A minibinder for the venom allergen 3 homolog of Dinoponera quadriceps

This site on the venom allergen 3 homolog of Dinoponera quadriceps poses a mixed chemical problem. An exposed strand offers backbone hydrogen bonds, while aromatic and charged side chains lie close together around it. A binder must cover the nonpolar surfaces without stranding polar groups away from water. Structures and outcomes here are computed rather than measured, with each mutation judged by how a predictive model rates the interface.

Target sequence: TNYCNLKSCVNYGNIHTMCKYTSSTPASTCSKWEKAGLTDAEKKTIVTLHNQLRRKVAAGKETRGNPGPQPAAATMPDLTWDNELAMVAQRWANQCKYGHDACRNIERFQVGQNVAIRGSTGENLSTVDQMILSWYSEVDLMNKKYVSSFPKDDTYKKIGHYTQIVYGNTKTIGCGRIFYKDGKWNQQYLVCNYGPAGNYPNAPVYQIKQ

Starting minibinder, 79 residues: GLTPEEVLKVVMESLEELFPDPEDDLDFDLSPYLGFDQRSSGEAKGFLLQFHTSKSKKLKTVFLPSSDTPEEIFKKMKQ

Folding the sequences together gives this model.
Amino acid sequence: TNYCNLKSCVNYGNIHTMCKYTSSTPASTCSKWEKAGLTDAEKKTIVTLHNQLRRKVAAGKETRGNPGPQPAAATMPDLTWDNELAMVAQRWANQCKYGHDACRNIERFQVGQNVAIRGSTGENLSTVDQMILSWYSEVDLMNKKYVSSFPKDDTYKKIGHYTQIVYGNTKTIGCGRIFYKDGKWNQQYLVCNYGPAGNYPNAPVYQIKQ
Amino acid sequence: GLTPEEVLKVVMESLEELFPDPEDDLDFDLSPYLGFDQRSSGEAKGFLLQFHTSKSKKLKTVFLPSSDTPEEIFKKMKQ
């Protein structure tokens, strides 16, 4: 794929991550990086945990919310690991720039994203499952009414990581990760890309089971 | 509003100020919300912040809108 000419980026004046950053190694902005990438065990953990959480919601077993319970889903397929999404996610993680990249879409679909940075002045012992569960914890604030129509107002700023995890039409996930030092802070930066993207205003998060 | 890099810096500085004991390790998780407007490239629309220290172990959760000033961020973290 020619990422420099990807229309879903170019039409909005956005430079794709793979176009802007052509090196596969961590950037100088990382200063002192220690480890880049996810192990196979961690990739499996990411996929398995996402699917456990998605199945819990789909089965109607998530009682939390404001209000809950979250309705059962008509369909919510398991996610599979996607190497193209992971490559783009790792390229972005390798910049050690906290935030979302300007464009991470691929030819197959538009791509959503959850990112997190875990900082510690001690040993950074955070695990990928802890980081995913932090995103999922937003379910405590999820009003069940938003499942049928995602909010267009600022409400998404409290639930948007959760709703991407349980987005019914998302089929694939790929993540990247880097450990790096920023002064006395030991940083772990996790980037997860989701395809197709969720979080469209006024669209369902997932189809509710009748 | 503050860029994601500026928010990260304010969070780290605020933790150091709120918990100055050098024996107390500081830990945080900061996650930006992606905007769904495709023209709004790279700009975070807000942040999920969770933090604790090695001595307290009490997890605190704060939601930060992208419009917060450094002083507003500090105040919310102080609670």

The first variant, Gln38Tyr, leaves predicted binding about the same. In the binder's loop, the glutamine rests against target Tyr12 and hydrogen-bonds to Gln110. Tyrosine keeps a bond to Gln110 and exchanges Tyr12 for Tyr200, apparently an even trade. The starting design remains the running best.

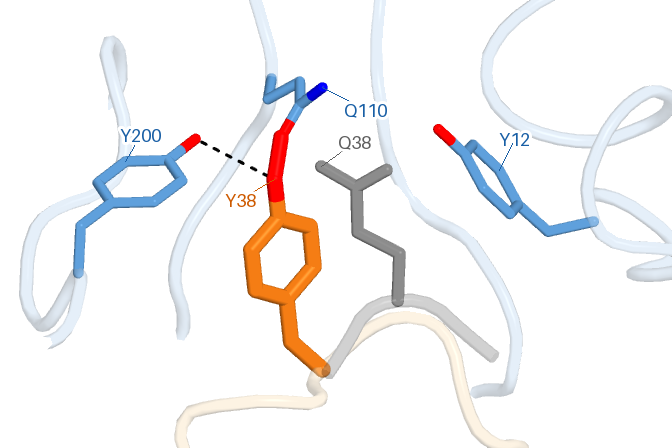
Gln38Tyr is shown with the old side chain in gray, the new one in orange, and target Tyr12, Gln110 and Tyr200 in blue. The close-ups each come from a single predicted structure, whose polar contacts are dashed; the text counts only contacts that most of the models share.

Tyr33Asn brings a predicted loss. Just past the binder's first strand, Tyr33 lies against target Glu138, Lys157, Lys158, Gly160 and His161 and hydrogen-bonds to Glu138. Asparagine engages only Tyr156 and Lys157, and nearby binder Ser31 loses its bonds to target Val115 and Trp135. The small amide probably cannot fill the space that the ring occupies.

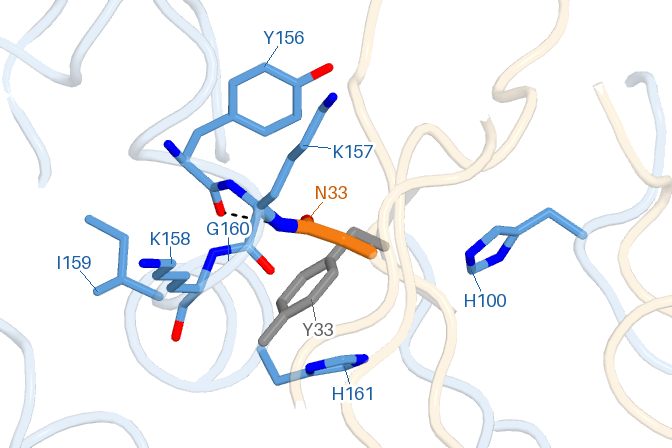
Tyr33Asn is shown with target His100 and the stretch from Tyr156 to His161.

With Pro4Tyr+Ser31Tyr, computed binding goes down. Tyr4, in the binder's first helix, adds contact with target His100. On the strand, Tyr31 gives up the serine's bonds to the target's Val115 backbone and Trp135 for one to Ser134, and the neighboring binder backbone loses its bonds to His100. Crowding at position 31 is a plausible cause, though neither mutation is tested alone.

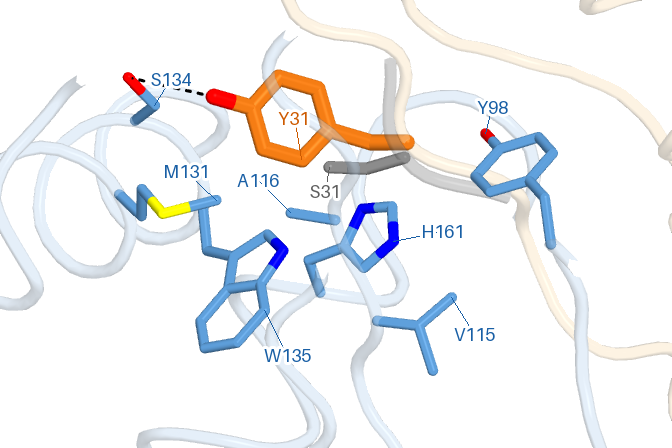
Ser31Tyr appears among target Val115, Ala116, Ser134, Trp135 and His161.

The predicted effect of Tyr33Asn+Gln38Glu is negative. This time Asn33 hydrogen-bonds to target Glu138, His161 and the nearby backbone, while Glu38 leaves target Tyr12 and Gln110 for Tyr200. Either mutation may contribute, but Tyr33Asn is unfavorable by itself, which suggests that extra hydrogen bonds do not replace the ring's packing.

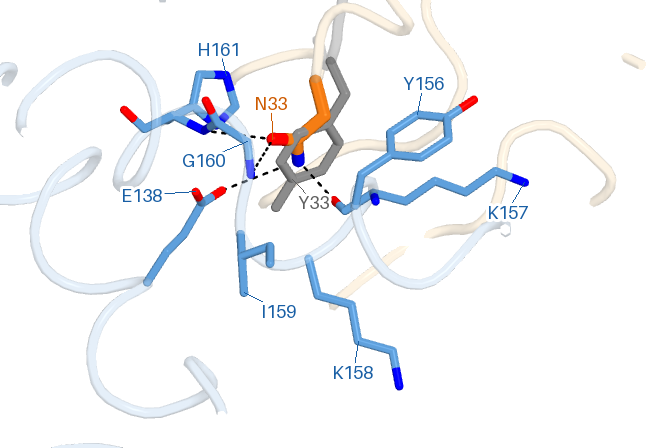
Tyr33Asn is drawn beside target Glu138, Lys157, Gly160 and His161.

Pro4Val makes little difference to predicted affinity. Proline touches target Tyr98 and Gly99, whereas valine touches only Tyr98, so the proline ring seems dispensable in this helix.

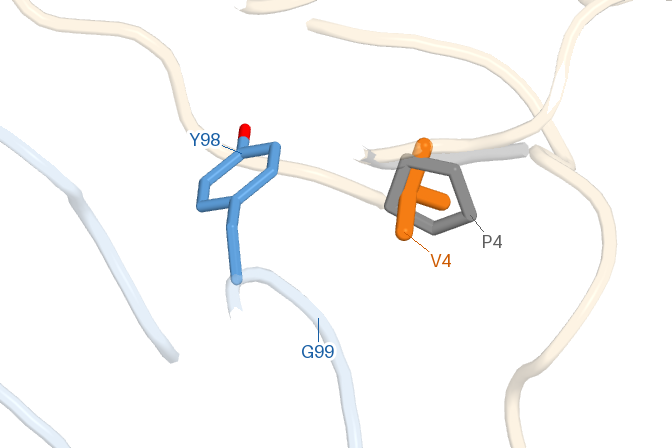
Pro4Val is shown next to target Tyr98 and Gly99.

Asp27Glu is predicted to boost binding and becomes the running best. On the binder's first strand, aspartate hydrogen-bonds to target Ser120, while the longer glutamate simply rests against it. That change does not explain the gain. In some later models Glu27 forms a salt bridge with target Arg118, so its reach may matter.

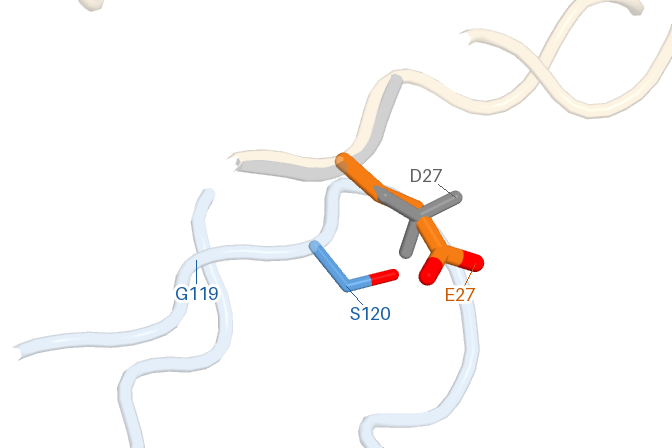
Asp27Glu is shown with target Gly119 and Ser120.

On this new background, Tyr33Glu+Phe36Pro gives a large predicted loss. Glu33 puts a negative charge close to target Glu138, where tyrosine offered a hydrogen bond. Pro36 keeps the phenylalanine's target neighbors, Lys152, Tyr156 and Pro201. Repulsion and removal of the tyrosine ring are likely causes, although proline may also strain the loop.

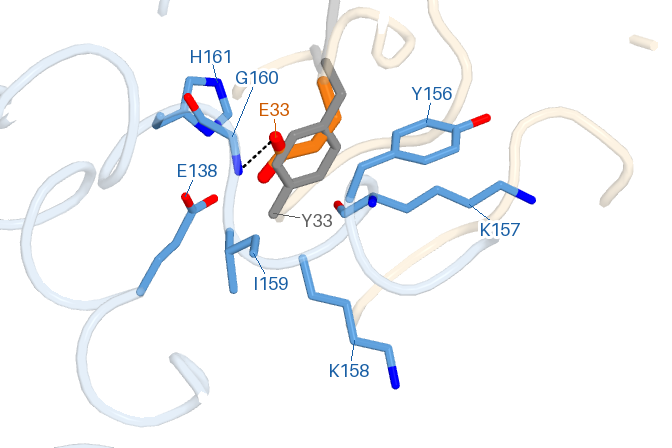
Tyr33Glu appears with target Glu138 and residues Tyr156 through His161.

Computed binding holds steady with Ser40His. The loop serine has no consistent target contact, while the histidine meets target Tyr12, hydrogen-bonds to Asn105 and uses its backbone to bond with Asn14. Such peripheral contacts may only repay the cost of displacing water, and the mutation is not kept.

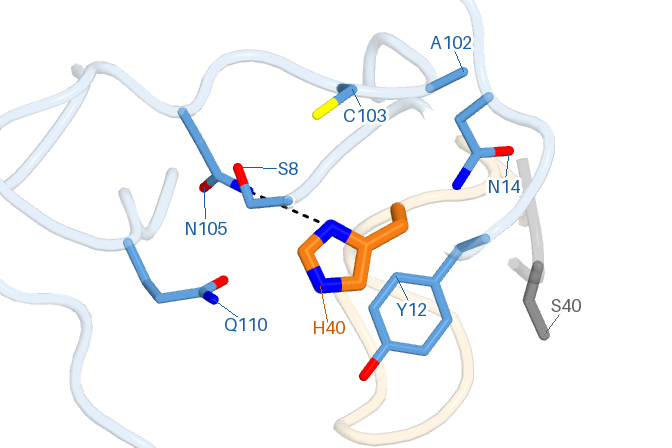
Ser40His is shown near target Tyr12, Asn14 and Asn105, with the old binder laid onto the new pose.

Met12Lys yields a slight predicted gain and joins Glu27 in the running best. Like methionine, this helix lysine lies against target Trp185, but it also forms a salt bridge with Asp182 and a hydrogen bond with Gln187. Its hydrocarbon stem appears to preserve the packing while its charged tip reaches polar partners beside the ring.

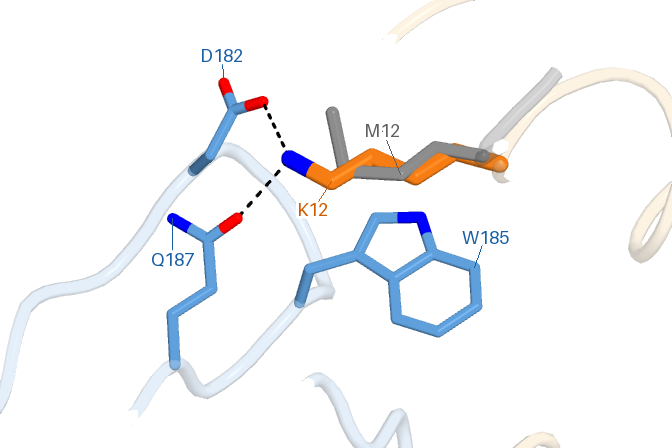
Met12Lys is drawn with target Asp182, Trp185 and Gln187.

Leu34Tyr is predicted to be neutral and is set aside. Both loop residues contact target His100 and Arg104. Tyrosine adds a hydrogen bond to Arg104 but loses the backbone bond to His100, and these changes may cancel.

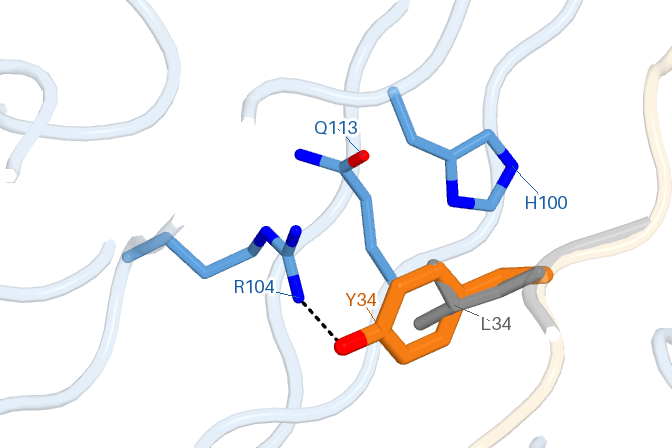
Leu34Tyr is shown beside target His100, Arg104 and Gln113.

Predicted affinity is far lower with Phe28Thr. Threonine preserves the strand's backbone pairing with target Gly119 and still touches Trp185, but no longer packs against Gly119. The binder's helix also suffers: Lys12 loses its bond to target Gln187, Leu15 its contact with Trp185, and Glu16 its salt bridge with Lys184. The phenyl ring probably supports a cluster that seats both strand and helix around Trp185.

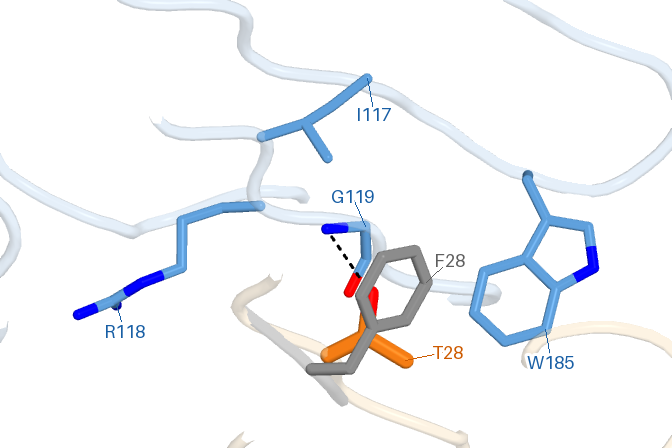
Phe28Thr appears with target Ile117, Arg118, Gly119 and Trp185.

Ser41Thr has no appreciable predicted effect. Either loop residue only grazes target Asn14 and Ala102, so the added methyl group seems to have little to act on.

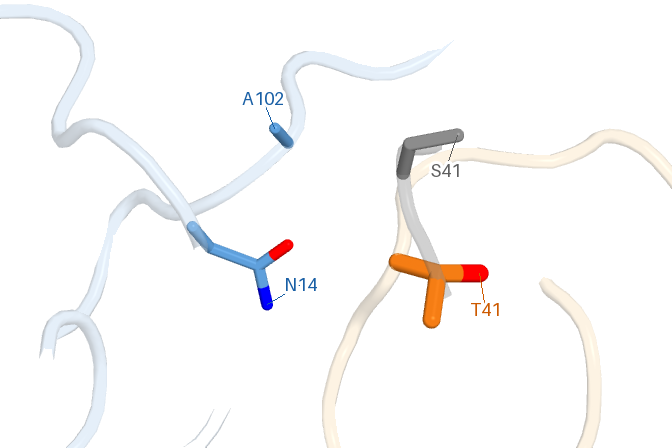
Ser41Thr is shown near target Asn14 and Ala102.

Leu26Val leaves computed binding essentially unchanged. The shorter valine stops packing against target Thr121 but retains the backbone bonds to it and the contact with Trp185. These may be all that this end of the strand needs. The running best keeps leucine.

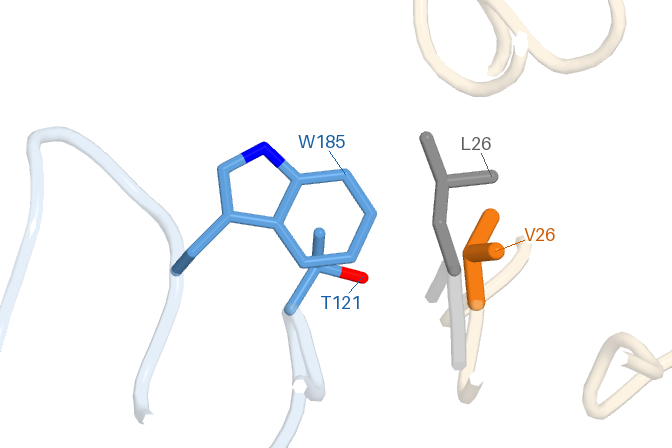
Leu26Val is drawn with target Thr121 and Trp185.

With Pro4Ser+Asp29Ile, computed binding goes up, and both mutations are carried forward. Ser4 keeps contact with target Tyr98 and loses Gly99. On the strand, Asp29 hardly engages the target, whereas isoleucine settles against Arg118, Met131 and Ser134. A branched nonpolar side chain suits a strand and can cover methionine and the stem of arginine. That is a plausible source of the gain, but the pair does not separate the two contributions.

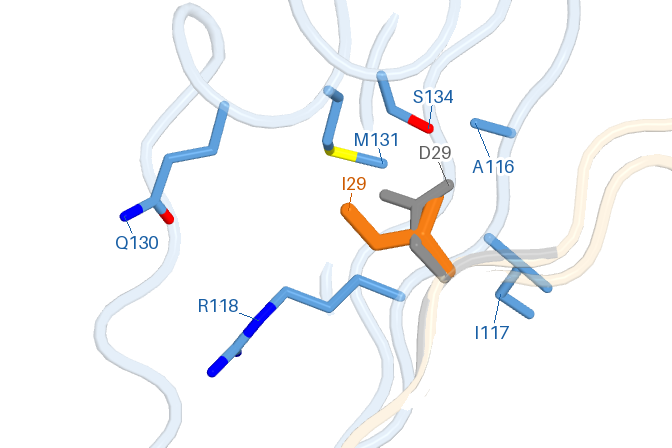
Asp29Ile is shown among target residues including Arg118, Met131 and Ser134.

For Leu26Val+Glu27Ser, predicted affinity is about level with the running best, which stays in place. Val26 again retains its backbone bonds to target Thr121, and Ser27 replaces the glutamate's salt bridge to target Arg118 with a hydrogen bond. A negative charge at position 27 therefore seems unnecessary, at least in this combination.

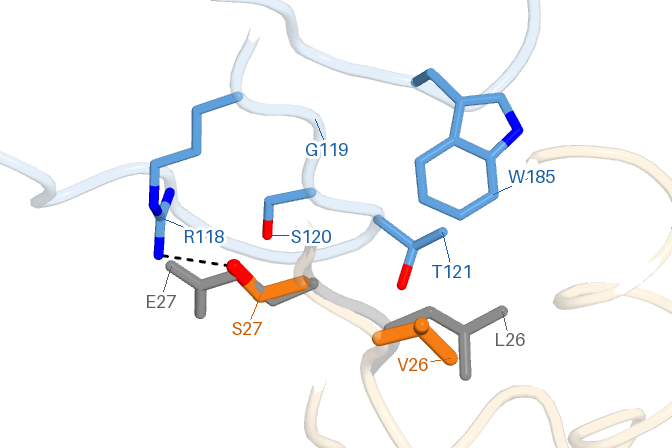
Leu26Val+Glu27Ser appears with target Arg118 through Thr121 and Trp185.

The best design overall is Pro4Ser+Met12Lys+Asp27Glu+Asp29Ile, with a confidently modelled interface and a large predicted gain over the start.

Its sequence is: GLTSEEVLKVVKESLEELFPDPEDDLEFILSPYLGFDQRSSGEAKGFLLQFHTSKSKKLKTVFLPSSDTPEEIFKKMKQ

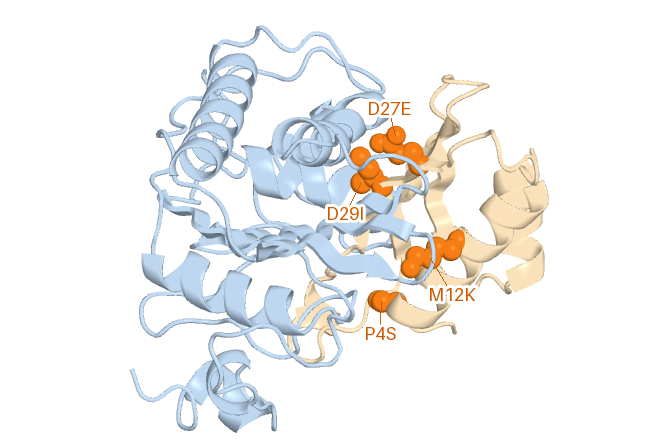
The whole final complex is shown with the target in pale blue, the binder in pale orange and the side chains that differ from the start as orange spheres.

The predictions favor a binder strand whose residues 26, 28 and 30 pair with the backbone of target Thr121, Gly119 and Ile117. Two aromatic binder residues appear to carry the interface: Phe28 beside target Trp185, and Tyr33 between target Glu138 and the stretch from Lys157 to His161. Along the binder strand, leucine or valine serves at 26, glutamate is preferred to aspartate at 27, and serine there is tolerated. Paired mutations suggest, less firmly, a branched nonpolar residue at 29 and a small hydrogen-bonding one at 31. In the helix, lysine at 12 has a slight edge, combining contact with target Trp185 and a salt bridge to Asp182.

The substitutions tried singly at binder positions 4, 34, 38, 40 and 41 change little, even when they add contacts. What the predictions disfavor is exchanging either aromatic anchor for a small polar residue and, probably, placing bulk at position 31 or a negative charge next to target Glu138.